# Designing a minibinder for BUD32

The target is the EKC/KEOPS complex subunit BUD32 from leotiomyceta.

Target sequence: MEYRTVPLYLPKGVDKVIGFGSSSFIGRVNDDTVLKYPRIAGEQWDTFVIEQRIYKALGSHPRILAFYGLDERGLKLEYATRGTVRNLLRDPNHARSLACRDRIKLCRQAAEAIAYIHTKNVIHCDISTRNFLLDKNLDVKLSDFQGIYVDQNGVVFNGHALENVKSYLPRPSTHSNEKSDLFALGSTLYEIMVGYEPFPELDELDDEEEIEKRYADGRFPALDGVMGGHIIHKCWSLAYNQVNECVEELKALEDRPIS

Starting binder sequence: MKKTKKERRRHAVALAEKLRDLAEELGGMSSVSIYFDDDGDDRVRAIFVALDKDGNLLIIDFDAENPEEKEAAKDVLRELVR

This is the structural model for those sequences.
Amino acid sequence: MEYRTVPLYLPKGVDKVIGFGSSSFIGRVNDDTVLKYPRIAGEQWDTFVIEQRIYKALGSHPRILAFYGLDERGLKLEYATRGTVRNLLRDPNHARSLACRDRIKLCRQAAEAIAYIHTKNVIHCDISTRNFLLDKNLDVKLSDFQGIYVDQNGVVFNGHALENVKSYLPRPSTHSNEKSDLFALGSTLYEIMVGYEPFPELDELDDEEEIEKRYADGRFPALDGVMGGHIIHKCWSLAYNQVNECVEELKALEDRPIS
Amino acid sequence: MKKTKKERRRHAVALAEKLRDLAEELGGMSSVSIYFDDDGDDRVRAIFVALDKDGNLLIIDFDAENPEEKEAAKDVLRELVR
């Protein structure tokens, strides 16, 4: 094990680092804009080009993080000031105060984001509470596009993202598609509704084979008394043909007069 | 049992997420990069990047499959980030 410290580099126009990606920094530009830029100048630029192609294909949508352009520094993006859905769920003060209706709204908006990207031939390949950001109104914005995009000429762009095993659809091939995003959505909805990940008694590193076997055998986490449990079950069992069907059931759940 | 290349990638994703959660619990902003050693023996290495208490980048390179190095990396984070 080796470690060292070096001075922090800030690109022009960035006043502070407010977050880290897997190979990038997230720097504040102003109250509305962040810059996603490489940790080492000029490295891994292809990752930013792929992400830009996907944002351009998606265009503007309420459930997608706004994209303002790519320049020599990196990606200019909307500053979603309330962090991730994961952070909201893990904050003891906020988690205890989330009403059932708030959790249903988060689920509906997460599903809406996925339904939308699928209409644009985009597969996210890493749907999780880490990649849904929250704006000042706690509205959901999907981010971190390193998945698959197929353009109108049939050209495939692939960032090679994969889900962890608690969100991974067991399958003979590692090829990702709309069903693999749907399955990962099931795990995301579960975490939003119950406040913790699937199979909290199992470790995704030590128990990887057991988790995959449980999912392959249809031995999903218990859903008795879980709000929206039938919707979560349909995601995991692939009973929806399209994510939009899941959106409609979440809307119906959200619209109930009394729960 | 030998893992396939795809299985090792899936394992590396899970490890990266677990280490990022730890870094966030330690009160810091951080990122983790997972890579395979150049030797071709397929060992998973990790690079932690965090801001230390003085606002400099702390960079820790360790063997993510070695429990002693993983604990030493956590100890460095605890000392220098807070």
């Amino acid at each position: 094990m080796e470690y060292r410290t070096v001075p922090l580099y800030l690109p022009k126009g960035v006043d502070k680092v407010i977050g880290f990606g897997s190979s990038s920094f997230i720097g504040r530009v102003n109250d509305d804009t962040v810059l996603k830029y490489p940790r080492i100048a000029g490295e891994q630029w292809d990752t930013f080009v792929i992400e830009q192609r996907i944002y351009k294909a998606l265009g503007s949508h309420p459930r997608i993080l706004a994209f303002y352009g790519l320049d020599e520094r990196g990606l200019k993006l909307e500053y979603a000031t309330r962090g991730t859905v994961r952070n909201l769920l893990r904050d003891p003060n906020h988690a205890r105060s989330l009403a059932c209706r708030d959790r249903i709204k988060l689920c509906r908006q997460a599903a809406e984001a996925i339904a939308y990207i699928h209409t644009k031939n985009v597969i996210h390949c890493d749907i999780s509470t880490r990649n849904f950001l929250l704006d000042k109104n706690l509205d959901v914005k999907l981010s971190d596009f390193q998945g698959i995009y197929v353009d109108q000429n049939g050209v495939v762009f692939n960032g090679h993202a994969l889900e962890n095993v608690k969100s991974y659809l067991p399958r003979p091939s590692t090829h990702s598609n709309e069903k693999s995003d749907l399955f990962a959505l099931g795990s995301t909805l579960y975490e939003i509704m119950v406040g913790y990940e699937p199979f909290p008694e199992l470790d995704e590193l030590d128990d990887e084979e057991e988790i995959e076997k449980r999912y392959a055998d249809g031995r999903f986490p218990a859903l008795d008394g879980v709000m929206g449990g039938h919707i979560i079950h349909k995601c995991w069992s692939l009973a929806y043909n399209q994510v939009n069907e899941c959106v409609e059931e979440l809307k119906a759940l959200e619209d109930r007069p009394i729960s | 049992m030998k893992k396939t290349k795809k299985e090792r990638r899936r394992h590396a994703v899970a490890l990266a997420e677990k280490l990022r959660d730890l870094a966030e619990e330690l009160g810091g902003m951080s990122s983790v990069s997972i890579y395979f050693d150049d030797d071709g023996d397929d060992r998973v290495r990790a690079i932690f990047v965090a801001l230390d208490k003085d606002g400099n980048l702390l960079i820790i390179d360790f063997d993510a499959e070695n429990p002693e190095e993983k604990e030493a990396a956590k100890d460095v984070l605890r000392e220098l980030v807070r």

All structures and changes in binding here come from prediction, not measurement.

## Step 1: L51V/I59E/A72G

What do these replacements do to the starting binder? Predicted binding is about the same, so the start remains the running best. Glu59, on strand 3, keeps its backbone hydrogen bond to target Arg4 and adds salt bridges to target Arg4 and Arg39. However, Val51 loses target Leu8 and Phe20, and Gly72 hardly reaches target Met1. Gains and losses may cancel.

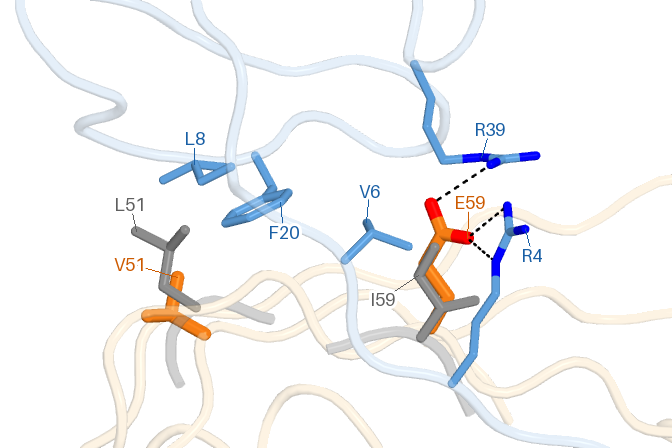
I59E and L51V near target Arg4, Leu8, Phe20 and Arg39, with old side chains gray, new ones orange and target residues blue. Here and below, any dashes link polar atoms that lie close in one sampled model; only those that persist from model to model count as bonds in the text.

## Step 2: L15V/L51P

How do valine in helix 1 and proline in strand 2 fare? The modelled interaction gets weaker. Val15 still meets target Leu205, but Pro51 retains target Phe20 while losing Leu8. Proline lacks a backbone NH and may also disturb the strand.

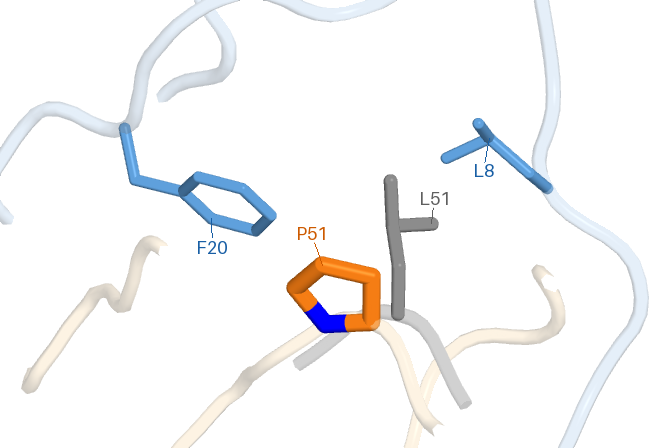
L51P beside target Leu8 and Phe20.

## Step 3: R10E/M29N/A72V

What follows from a charge reversal, a polar loop residue and a larger residue in helix 2? Together they are expected to reduce affinity. The binder's Arg10 formed salt bridges with target Glu208 and Glu212, which probably repel Glu10. Asn29 trades part of methionine's nonpolar contact for a hydrogen bond to the target Ile18 backbone. Val72 still touches target Met1.

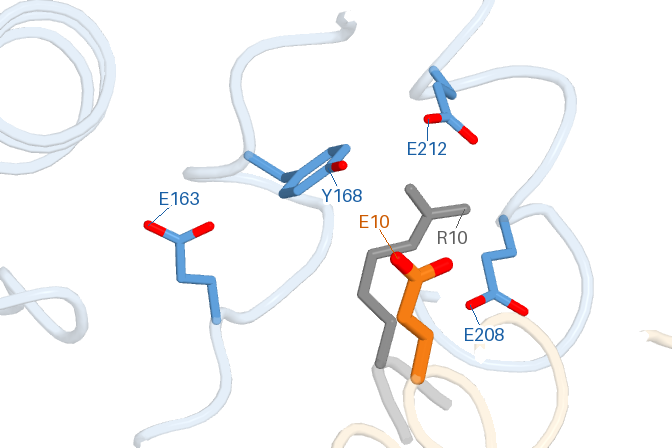
R10E with target Tyr168, Glu208 and Glu212.

## Step 4: L57V/L77I

Do two conservative replacements matter? The variant is a better predicted binder and becomes the running best. Like leucine, Val57 pairs with the target Val6 backbone and rests against target Val6, Leu8 and Phe25. Ile77, in helix 2, likewise has no lasting target contact. The contacts leave the gain unexplained, though valine's preference for strands may help.

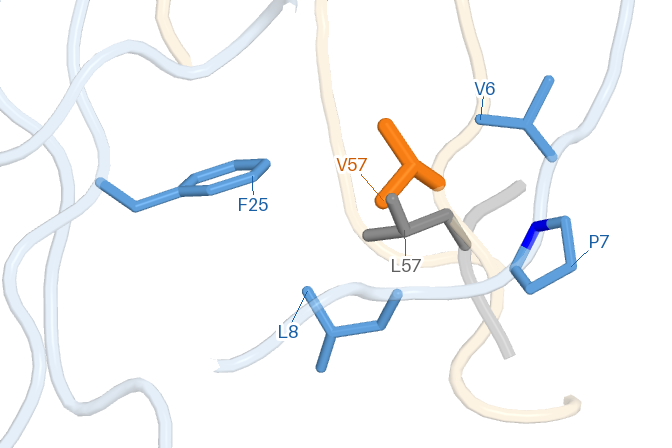
L57V among target Val6, Leu8 and Phe25.

## Step 5: S33T

What does an extra methyl group do in strand 1? Predicted affinity is essentially unchanged, and serine stays. Thr33 preserves the hydroxyl and its hydrogen bonds to target Arg39 and the target Ser22 backbone.

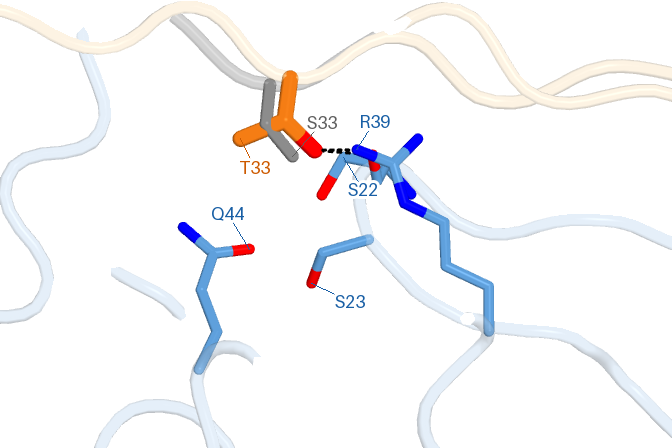
S33T near target Ser22 and Arg39.

## Step 6: E17R/V32F/V49T

How does this trio compare with the running best? It is computed to be unfavorable. In helix 1, Arg17 gives up glutamate's hydrogen bond to target Asn164 and brings positive charge near target Arg130, a plausible cost. Phe32, like valine, only grazes the target, while Thr49 puts a polar group beside target Phe20 and Phe25.

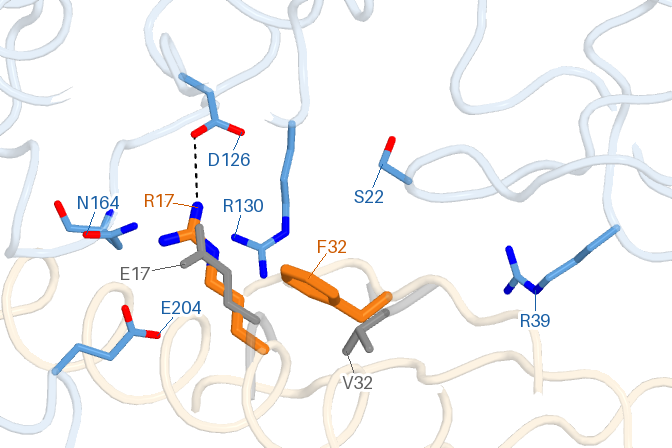
E17R and V32F with target Ser22, Arg39, Arg130 and Asn164.

## Step 7: R9N/E24K/L51H

What happens with two replacements in helix 1 and histidine in strand 2? The design is a far poorer predicted binder. Its placement is too uncertain to assign new contacts. Previously, binder Arg9 hydrogen-bonded to target His160 and Thr174, Glu24 lay near target Arg86, and Leu51 covered target Leu8 and Phe20. Any of the replacements could be responsible.

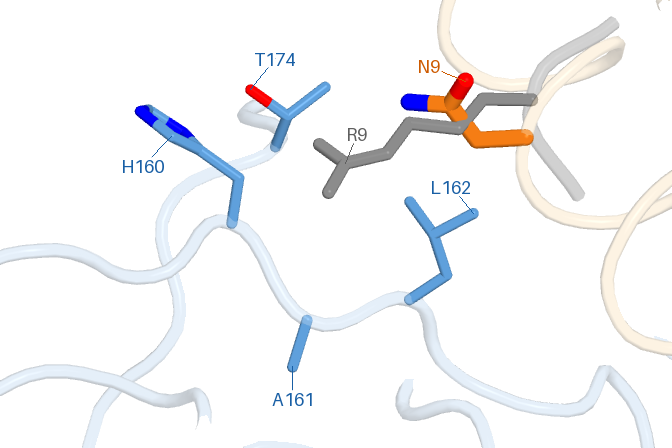
R9N with target His160, Leu162 and Thr174.

## Step 8: M29F/L58I/A72G

Can the binder take an aromatic loop residue, a branched strand residue and a helical glycine? The modelled interaction gets much weaker. Met29 lay along target Ile18, Gly19 and Phe20, whereas Phe29 just brushes Phe20, suggesting a poor fit for the rigid ring. Ile58 loses target Thr5, and Gly72 has little contact with target Met1.

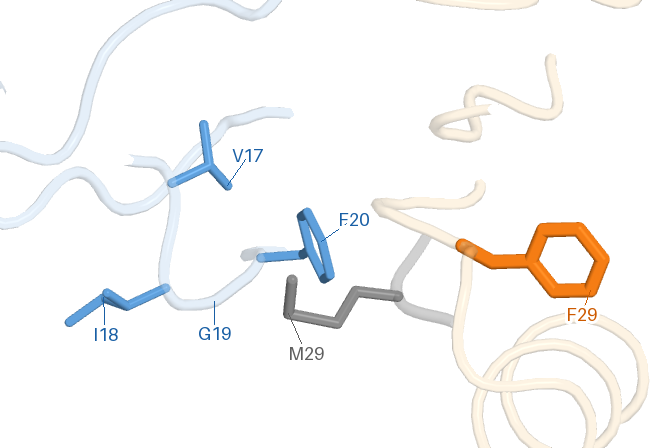
M29F beside target Val17, Ile18, Gly19 and Phe20.

## Step 9: R9L

What if leucine replaces this arginine in helix 1? The replacement is expected to enhance affinity and joins the running best. Arginine's hydrogen bonds to target Thr174 and the His160 backbone disappear, but Leu9 still leans on target Leu162. A compact, helix-friendly hydrophobic residue may suit that neighbor better than a flexible charged one.

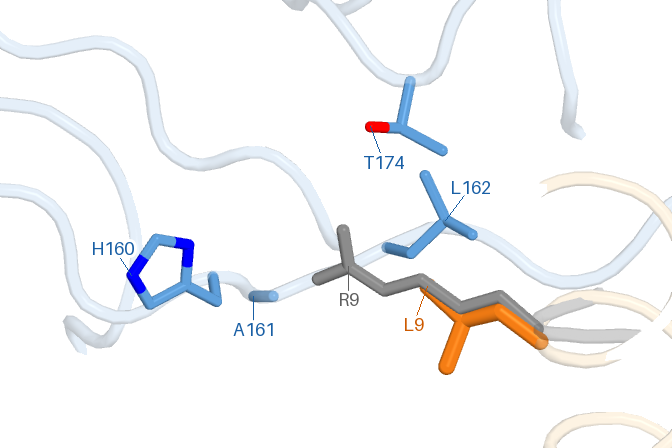
R9L with target His160, Leu162 and Thr174.

## Step 10: L9W/R20W/M29H

What do three ring-bearing side chains bring? The variant is predicted to bind much more weakly. Trp9 loses target Leu162, and Trp20 scarcely reaches target Arg130, against which arginine rested. His29 keeps methionine's contacts and adds a hydrogen bond to the target Ile18 backbone. The tryptophans therefore look the likelier cause.

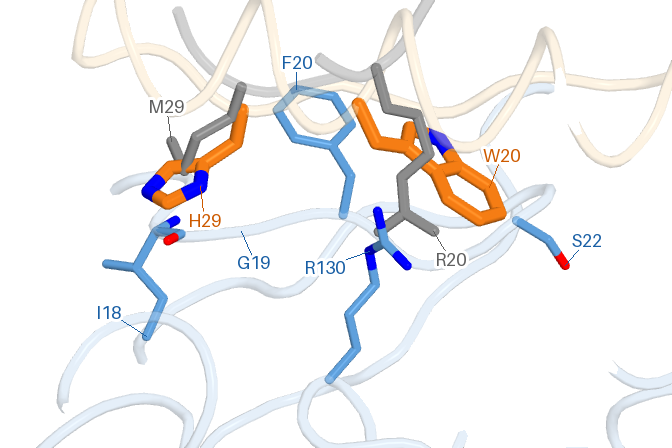
M29H and R20W with target Ile18, Gly19, Phe20 and Arg130.

## Step 11: R10K/S31V

Are lysine and valine adequate stand-ins here? The pair is computed to be unfavorable. Lys10 preserves the salt bridge to target Glu212. In strand 1, Val31 still touches target Phe20 but loses serine's hydrogen bonds to target Arg39 and the backbone of target Gly21 through Ser23. The missing hydroxyl is a likely cost.

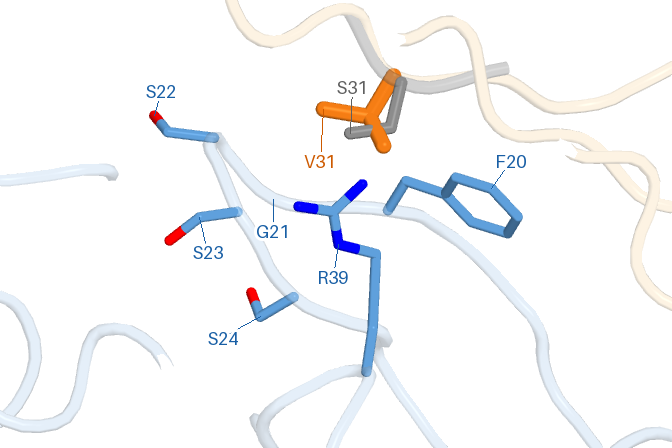
S31V with target Phe20, Gly21, Ser22, Ser23 and Arg39.

## Step 12: R20H/Y35W/L58K

How does this set affect the complex? It is expected to reduce affinity sharply. His20 largely withdraws from target Arg130, and Trp35 only skims target Gln44. Lys58 keeps leucine's contacts with target Tyr3 and Thr5, adding a hydrogen bond to Thr5. Elsewhere, binder Leu9 loses target Leu162 and binder Glu24 loses target Arg86. No single culprit stands out.

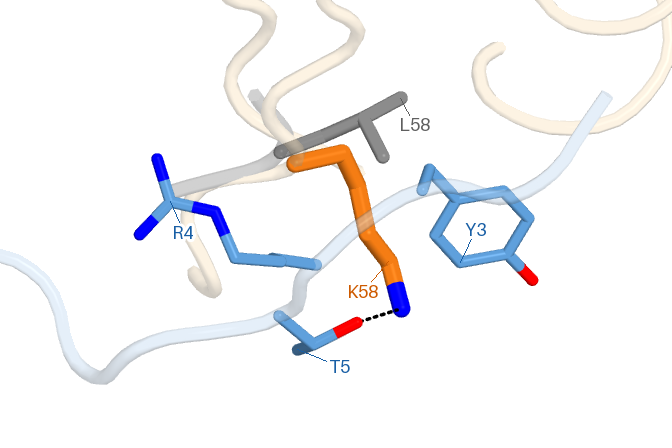
L58K beside target Tyr3, Arg4 and Thr5.

## Step 13: K6E/V13K/V32F

What comes of rearranging charges on helix 1 and enlarging a strand residue? The variant is predicted to bind more tightly, and all three replacements enter the running best. Where valine made little contact, Lys13 forms a salt bridge with target Asp126 and hydrogen bonds to target Asn164 and the Leu162 backbone. This may outweigh the salt bridge to target Glu212 that Glu6 gives up. Phe32 remains peripheral, and no replacement's contribution is isolated.

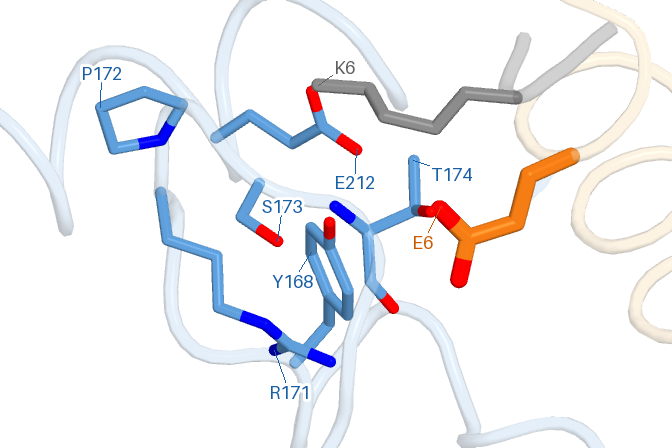
K6E with target Tyr168, Arg171, Thr174 and Glu212.

## Step 14: E6Q

Does position 6 need its negative charge? Apparently not, as the modelled interaction is about as strong. Both side chains lie against target Thr174 without forming a salt bridge. Glu6 is retained.

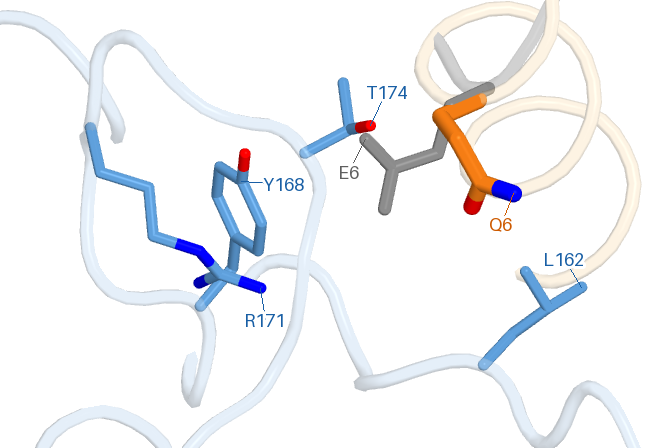
E6Q near target Tyr168, Arg171 and Thr174.

## Step 15: L9I

Can leucine's isomer take its place? The result is a poorer predicted binder, so Leu9 stays. Ile9 fails to hold target Leu162, and binder Lys13 also stops resting against that residue. Isoleucine branches closer to the backbone, which may suit both this contact and the helix less well.

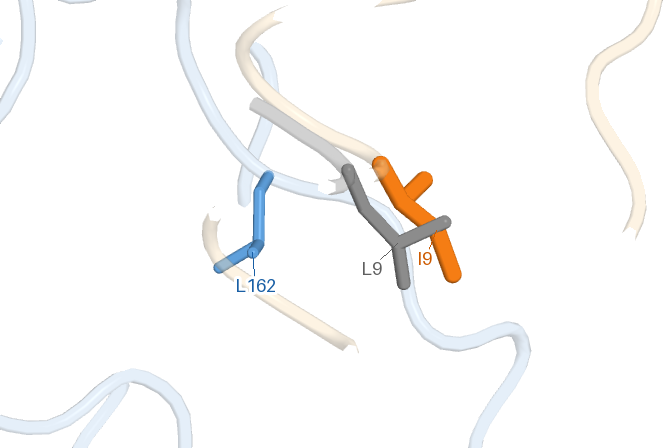
L9I beside target Leu162.

## The final design

The best design comes from step 13 and carries K6E/R9L/V13K/V32F/L57V/L77I. It is a far better predicted binder than the start, with a confidently modelled interface.

Final binder sequence: MKKTKEERLRHAKALAEKLRDLAEELGGMSSFSIYFDDDGDDRVRAIFVALDKDGNVLIIDFDAENPEEKEAAKDVIRELVR

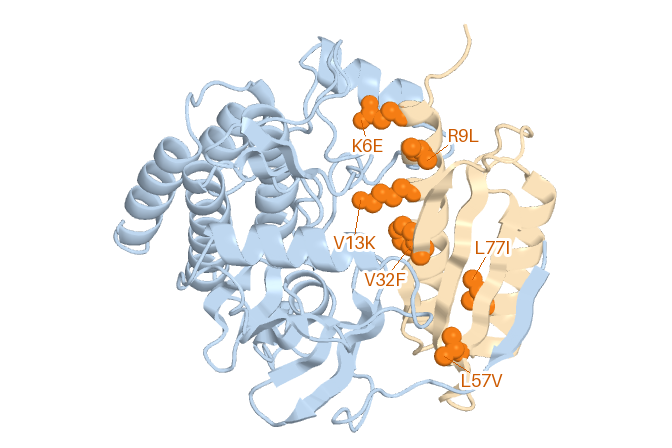
The final complex, with the target pale blue, the binder pale orange and side chains that differ from the start as orange spheres.

## What this target wants

On binder helix 1, the predictions favor leucine at position 9 against target Leu162, ahead of arginine or isoleucine. Grouped replacements suggest matching the target's charges: Arg10 for target Glu212, Lys13 for target Asp126, and acidic residues at 17 and 24 near target Arg130. Position 6 accepts glutamate or glutamine.

Binder strand 3 pairs with the target's N-terminal strand through Val57, Ile59 and Asp61, while helix 2 covers target Met1 and Tyr3. The favored design keeps nonpolar Met29, Val49, Leu51 and Val57 against the target surface around Leu8, Phe20 and Phe25. Small hydroxyl side chains suit target Arg39: serine at binder position 31, and serine or threonine at 33.

The predictions argue against glutamate at binder position 10, arginine at 17, valine at 31, proline or histidine at 51, and rings at 9, 20 or 29. These warnings are tentative, because each of those replacements came with others.